# Mutating a nanobody against a bacterial DUF1653 domain-containing protein

Target, a bacterial DUF1653 domain-containing protein: MNCKRTIMQGQKYRHFKGKEYLVLYIAKHSETLEDLVVYQALYGERGIWVRPLEMFIEQVELEGRLVNRFEEL

Starting nanobody (VHH), numbered sequentially along the chain: QVKLEESGGGLVQAGGSLRLSCAASGSSVIDYDIGWFRQAPGKEREFVADIEMGSGTPYYADSVKGRFTIYRDNYKNTVYLQMNSLKPEDTAVYYCNAEDPRTNRDYWGQGTQVTVSS

Computed backbone of the complex, before any changes:
């Protein structure tokens, strides 16, 4: 069974470096129609960021192992 | 593409200090989230600390808070990790990492050995 990861508005995610974020919205780019994840850092200045959904769900290779760049908490 | 070269590792007694350097070339350190991971023998590589792109905001793993300080020198294009109050469990190969959030690319240095003896 091949399914894309589902990213949930209102859920917290942990970046592979341990930084935590809250997904605020799933938005659509008005010109490209690409899905965008709007998320807020839960540390520091609590900045708000945006990233294409496809990039948000990507994996990172960490010493020969694949881990999610953002993991649901 | 950024290239990273670590230095400053070595042998130190418990309670001692070391400063690691991560010199970047090919790109500016301010264009990446740059920081450090470490890997002890037989263990997975674990996050230590990084500096947020642009803002320079540091972030630390719980295990090193209060003992390690990360900082960036934009003129020298280098990120430093000041490690104080070293413990034997800090023994590891320390790797510099640059994360480019625009491409989801990660770049790694070769690693520098830190050994803390009792």
């Amino acid at each position: 069974m091949n399914c894309k990861r589902t990213i949930m508005q209102g859920q917290k995610y942990r970046h592979f470096k341990g930084k935590e974020y809250l997904v605020l919205y799933i938005a659509k780019h008005s010109e490209t129609l690409e899905d965008l994840v709007v998320y807020q850092a839960l540390y520091g200045e609590r900045g708000i960021w945006v990233r294409p959904l496809e990039m948000f769900i990507e994996q990172v290779e960490l010493e020969g192992r694949l881990v999610n760049r953002f993991e649901e908490l | 593409q950024v290239k990273l070269e670590e230095s400053g590792g070595g042998l130190v007694q418990a309670g001692g200090s070391l400063r690691l350097s991560c010199a970047a070339s090919g790109s500016s350190v301010i264009d990446y989230d740059i920081g450090w991971f470490r890997q002890a023998p037989g263990k997975e590589r674990e996050f230590v600390a990084d500096i947020e792109m642009g803002s320079g905001t540091p972030y630390y793993a719980d295990s090193v808070k209060g003992r390690f300080t990360i900082y960036r020198d934009n003129y020298k294009n280098t990120v430093y990790l000041q490690m104080n109050s070293l413990k034997p469990e800090d023994t590891a190969v320390y790797y510099c990492n640059a994360e480019d959030p625009r491409t989801n690319r990660d770049y790694w240095g070769q690693g520098t050995q830190v050994t803390v003896s009792s």

None of these binders was made or tested; all structures and binding effects are computed predictions.

## E52F

The grip of the E52F variant on the target was predicted to loosen relative to the starting design. The binder's E52, in CDR2, had only grazed target Y43 and W49, whereas the phenylalanine rested against W49. Pairing two aromatic rings is often favorable, so the contacts did not explain the loss. The starting design remained the parent, meaning the best design so far, on which the next variant was built.

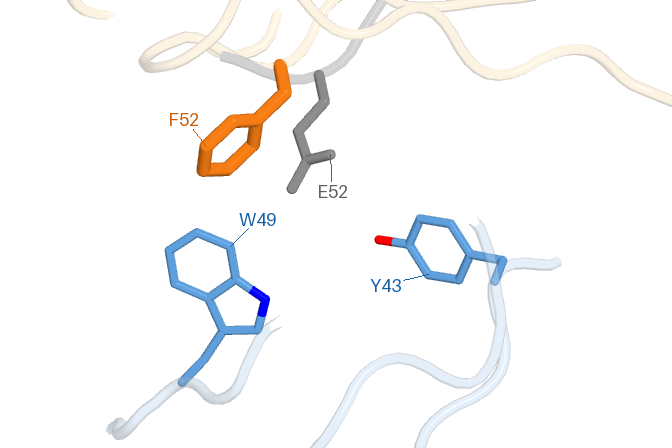
E52F beside target Y43 and W49, with the old side chain in gray, the new one in orange and target residues in blue. In every panel, a dashed line is a polar contact in that particular model; the text goes by what most predictions agree on, which may be fewer bonds.

## E52D and D106I

With E52D and D106I, the binder's predicted hold on the target loosened. The shorter aspartate at 52 made no lasting contact. In CDR3, D106 had formed a salt bridge with target R69, while isoleucine only brushed target F16, V60 and R69. Binder E99 also lost its hydrogen bond to target H15. Trading a charge pair for marginal hydrophobic contact was a plausible cost, although the mutations were not separated. Neither was kept.

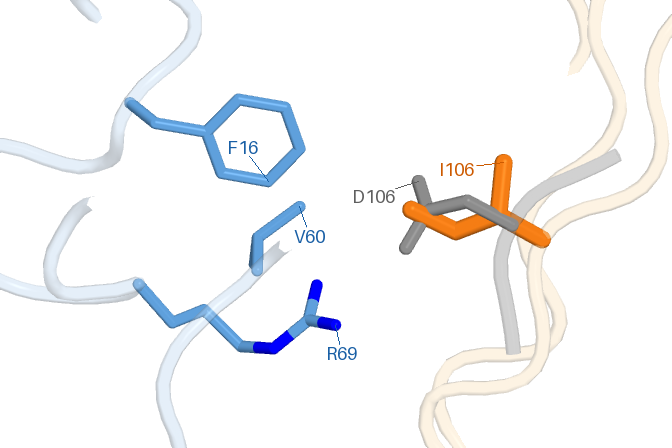
D106I beside target F16, V60 and R69.

## D33W and E99N

The binder with D33W and E99N was predicted to underperform the parent by a wide margin. In CDR3, E99 had formed salt bridges with target K17 and R69, hydrogen-bonded to H15 and lain against F16 and K17. Binder D33, in CDR1, had lightly touched target K17 and K19. The variant could not be placed reliably, so its contacts were unknown, but removing two acids from a positively charged patch probably hurt. Both mutations were dropped.

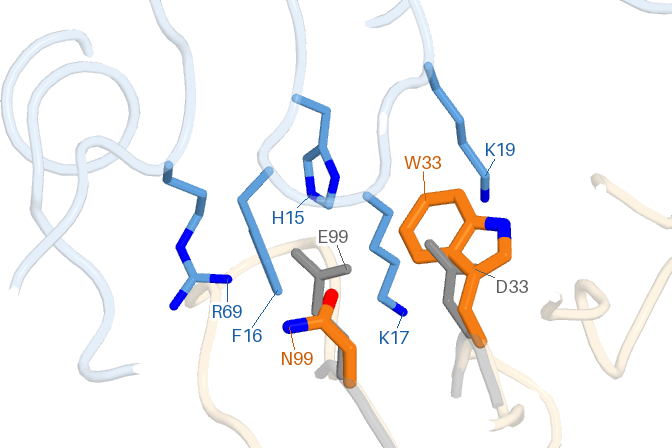
E99N and D33W laid onto the parent's pose, with target H15, F16, K17, K19 and R69.

## D50Q and P101G

The affinity of the D50Q and P101G variant was estimated to be far below the parent's, and no trustworthy binding arrangement emerged. Binder D50, in CDR2, had paired with both target K17 and K19, salt bridges that neutral glutamine cannot form. Binder P101 had only skimmed target R51 and M55, though glycine might have made CDR3 more flexible. Either change could have contributed, and the parent was retained.

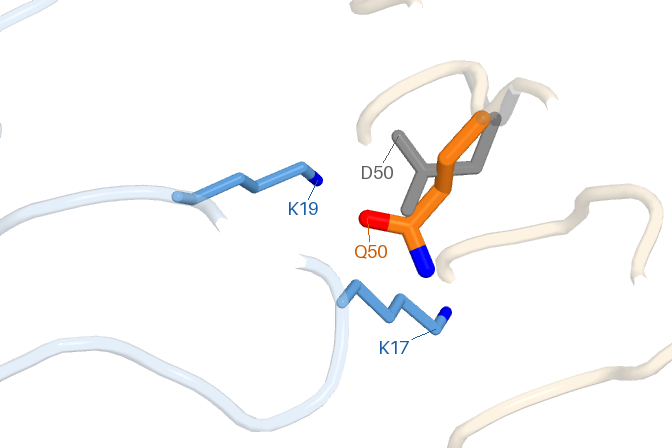
D50Q laid onto the parent's pose, with target K17 and K19.

## N104I

The modelled grip of the N104I variant loosened sharply, leaving its position on the target uncertain. In CDR3, N104 had hydrogen-bonded to target R51, E58 and R69 and to the backbone of M55. It had also nestled against M55 and R69, with its own backbone bonded to R69. An amide both donates and accepts hydrogen bonds, while isoleucine's side chain does neither, which probably explained the loss. The mutation was discarded.

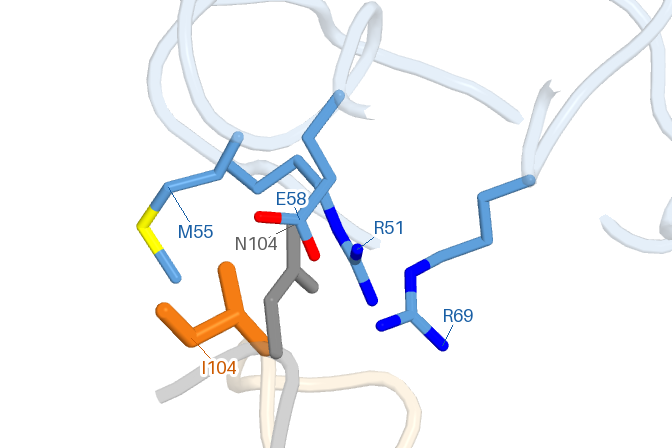
N104I among target R51, M55, E58 and R69.

## Y59T and N97D

With Y59T and N97D, the binder's computed hold became much looser, and no dependable complex was found. In CDR2, Y59 had lain across target G18, K19 and Y43 and hydrogen-bonded to the G18 backbone, a span that threonine was probably too short to cover. In CDR3, N97 had hydrogen-bonded to target K17. Aspartate offered a complementary charge there, but its own effect could not be read from the pair. Neither mutation was carried forward.

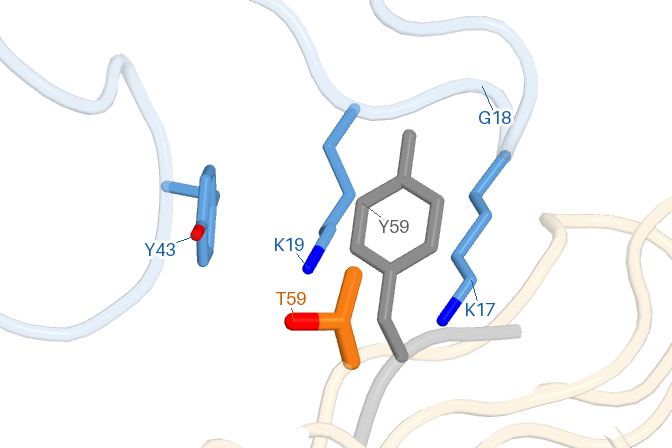
Y59T beside target K17, G18, K19 and Y43.

## D50E and N104I

The binder with D50E and N104I was predicted to fall far short of the parent and could not be positioned with confidence. Glutamate preserved the charge that D50 had presented to target K17 and K19, but isoleucine again removed the amide that had served target R51, M55, E58 and R69. Since N104I alone had produced a large predicted loss, the variant said little about D50E. The parent stayed.

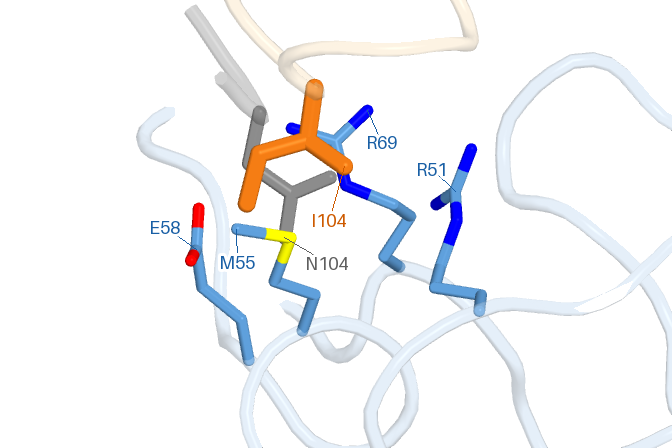
N104I in the double mutant, with target R51, M55, E58 and R69.

## R102Q and N104E

The R102Q and N104E variant's affinity was estimated to be much lower than the parent's, with no reliable bound structure. Binder R102, in CDR3, had made only glancing contact with target M55. Glutamate at 104 lacked asparagine's side-chain hydrogen-bond donor and would have brought negative charge near target E58. That mismatch was a likely contributor, although R102Q could not be excluded. Both were set aside.

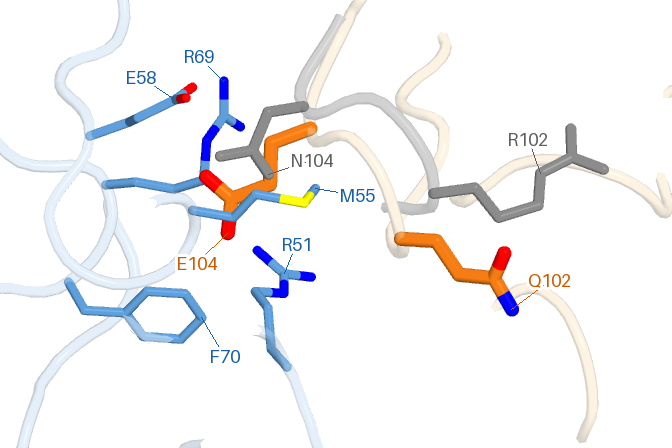
N104E and R102Q laid onto the parent's pose, with target R51, M55, E58, R69 and F70.

## D31N and N97E

The grip of the D31N and N97E variant was predicted to tighten. Binder position 31, in CDR1, had no persistent target contact before or after. At 97, the hydrogen bond to target K17 became a salt bridge, so that lysine now had another acidic partner alongside binder D50 and E99. This added charge pairing was the likelier source of the gain, though the mutations arrived together. Both were kept, and the variant became the parent.

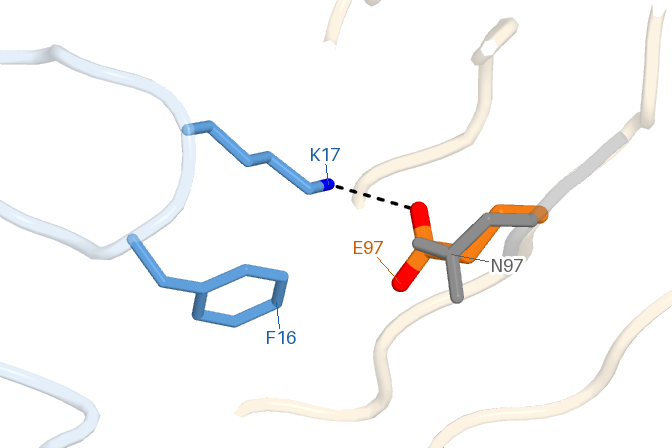
N97E beside target F16 and K17.

## I30N and E52F

With I30N and E52F, the binder's modelled hold loosened greatly against the new parent. Position 30, in CDR1, made no steady target contact with either side chain. At 52, glutamate already leaned on target W49 in this parent, and phenylalanine did the same, while binder E99 gained packing against target K17. These contacts did not account for so large a drop. Neither mutation was retained.

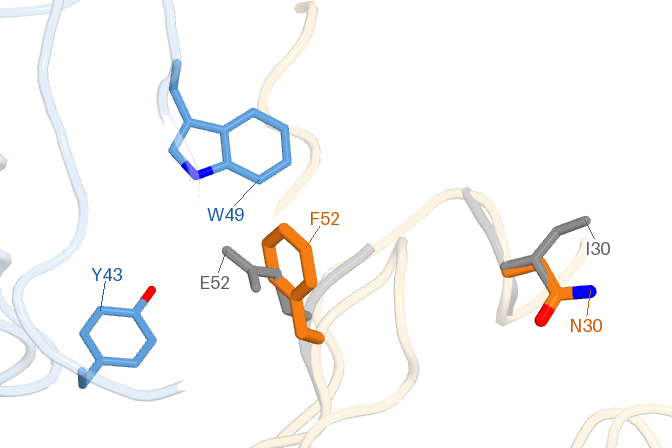
E52F and I30N, shown with target Y43 and W49.

## E97Q and D106N

The binder with E97Q and D106N was predicted to underperform the parent severely, and its placement was unresolved. Each mutation replaced a CDR3 acid with an amide of nearly the same shape, giving up the salt bridge from 97 to target K17 and the one from 106 to target R69. This suggested that charge itself mattered at one or both positions. The parent kept its acids.

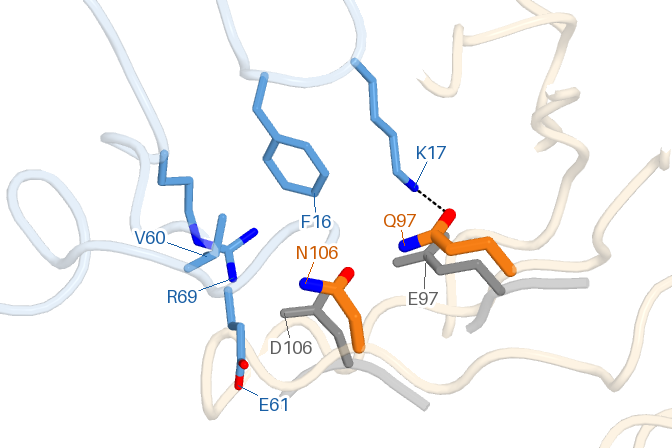
D106N and E97Q with target F16, K17, V60, E61 and R69.

## M53A and E97N

The estimated affinity of the M53A and E97N variant was far lower than the parent's. Binder position 53, in CDR2, did not consistently touch the target in either form. Restoring asparagine at 97 reduced the salt bridge with target K17 to a faint contact. That again pointed to the value of glutamate, although an indirect effect of M53A remained possible. The variant was dropped.

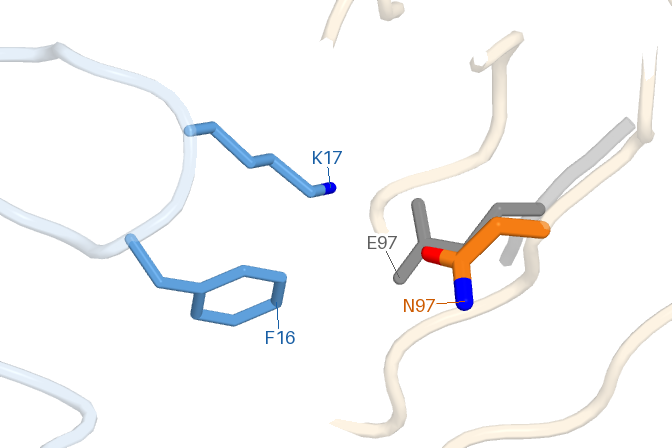
E97N beside target F16 and K17.

## I34T

The predicted grip of the I34T variant neither tightened nor loosened appreciably. Neither isoleucine nor the smaller, more polar threonine made lasting contact with the target from this CDR1 position, consistent with the lack of effect. The parent retained I34.

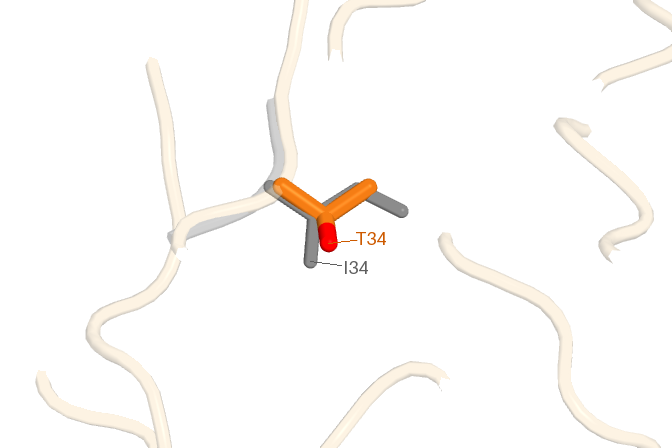
I34T, with no target residue close enough to be drawn.

## E52F and S55I

With E52F and S55I, the binder's hold on the target was predicted to tighten. Both mutations made CDR2 more hydrophobic, yet the contacts offered no explanation: E52 had rested on target W49, F52 made no steady contact, and binder position 55 made none before or after. E52F had been unfavorable in earlier backgrounds, so the benefit may have come from S55I or from the combination. Both mutations passed into the new parent.

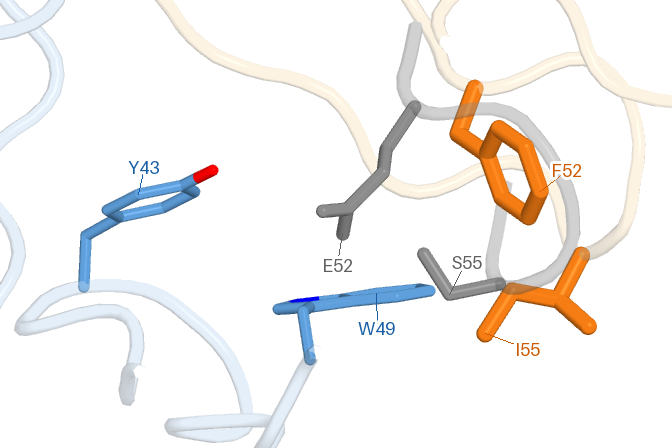
E52F and S55I, shown with target Y43 and W49.

## P101R

The binder with P101R was predicted to outbind the parent. Proline had only grazed target R51 and M55, whereas R101 hydrogen-bonded to R51 through its own backbone. Because the bond used the main chain, the gain may have reflected release of proline's constraint on CDR3 more than arginine's charge. CDR2 also engaged further, with binder I55 settling against target W49 and binder T57 against target Y43. This variant became the parent.

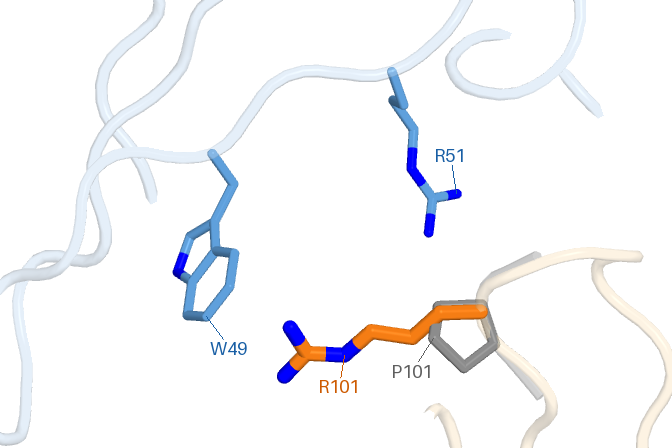
P101R, shown with target W49 and R51.

## F52N and I55P

The F52N and I55P variant's affinity was estimated to be lower than the parent's. In that parent, binder F52 lay against target W49, and binder I55 against target E45 and W49. Neither replacement maintained contact. Binder T57 also lost its packing on target Y43 and its hydrogen bond to E45, and binder D33 lost a salt bridge to target K19.

New packing of binder E99 on target K17 and binder W108 on target L62 apparently did not compensate. The hydrophobic pair seemed to help seat CDR2 around W49, and it was retained.

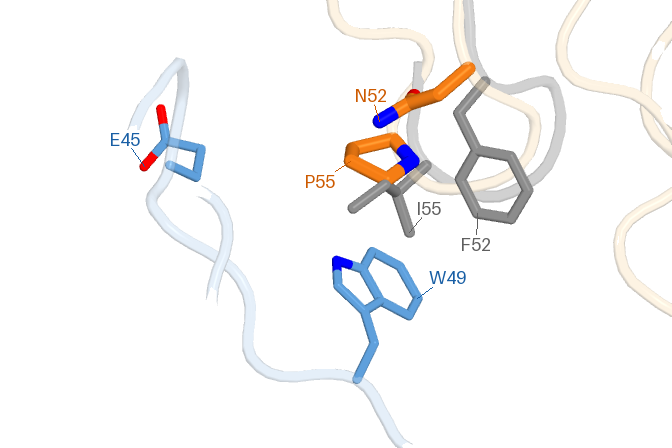
F52N and I55P beside target E45 and W49.

## D33T

The computed grip of the D33T variant loosened greatly. Binder D33, marginal in the starting design, formed a salt bridge with target K19 in this parent, while threonine merely brushed K17 and K19. Binder T57 also lost its contacts with target Y43 and E45, although binder W108 gained one with target L62. This single mutation suggested that the acid both paired with K19 and helped keep CDR2 in place. D33 stayed.

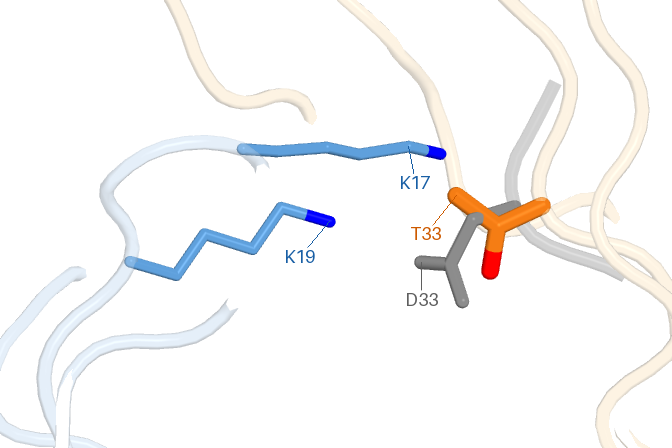
D33T beside target K17 and K19.

## N104H

With N104H, the binder's predicted hold became far looser. Histidine preserved the hydrogen bonds to target R51, R69 and the M55 backbone and added packing against R51, but the bond to target E58 disappeared. Elsewhere, binder I55 left target W49 and binder W108 met target L62. The bulkier ring perhaps could not complete the polar network and shifted the binder. The mutation was rejected.

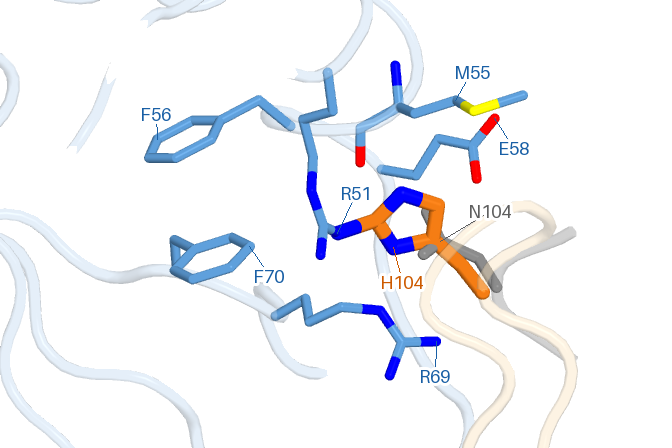
N104H among target R51, M55, F56, E58, R69 and F70.

## N104E

The binder with N104E was predicted to underperform the parent. Glutamate formed salt bridges with target R51 and R69, lay against both and M55, and kept its backbone bond to R69. However, it lost the hydrogen bonds to target E58 and the M55 backbone and placed its negative charge close to E58. Those costs apparently outweighed the new charge pairs, and N104 stayed.

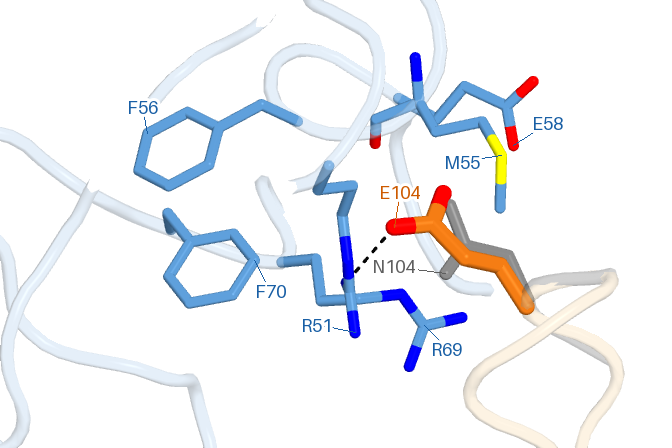
N104E among target R51, M55, F56, E58, R69 and F70.

## The final design

The best design carried D31N, E52F, S55I, N97E and P101R. It was predicted to bind far better than the starting nanobody, and its interface was modelled with confidence.

Final sequence: QVKLEESGGGLVQAGGSLRLSCAASGSSVINYDIGWFRQAPGKEREFVADIFMGIGTPYYADSVKGRFTIYRDNYKNTVYLQMNSLKPEDTAVYYCEAEDRRTNRDYWGQGTQVTVSS

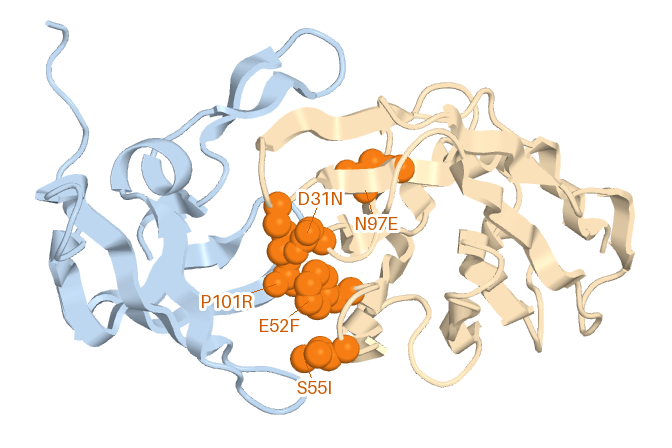
The final complex, with the target in pale blue, the binder in pale orange and side chains that differ from the start as orange spheres.

## What this target wants from a binder

The predictions favored acids facing the target's basic residues: binder D50, E97 and E99 at K17, binder D33 and D50 at K19, and binder E99 and D106 at R69. Every variant that removed one of these charges had weaker predicted binding, although only D33 was changed alone. At binder position 104 they favored asparagine, whose compact amide seemed suited to bonding with target R51, R69, E58 and the M55 backbone at once.

Around this polar core, the favored design set binder Y59 against target G18, K19 and Y43, and the hydrophobic pair F52 and I55 against target W49. Arginine was preferred to proline at binder position 101, where the backbone reached target R51. In the framework, F37 and F47 covered the target's F16 and K17 region, and Q39 and R45 met target E63, but these positions were never varied.

The predictions argued against neutralizing the interface acids, placing isoleucine, histidine or glutamate at 104, or adding F52 without I55. They also cautioned against judging a mutation by its new salt bridges alone, since an acid that reached the target's arginines from position 104 also had to sit beside target E58.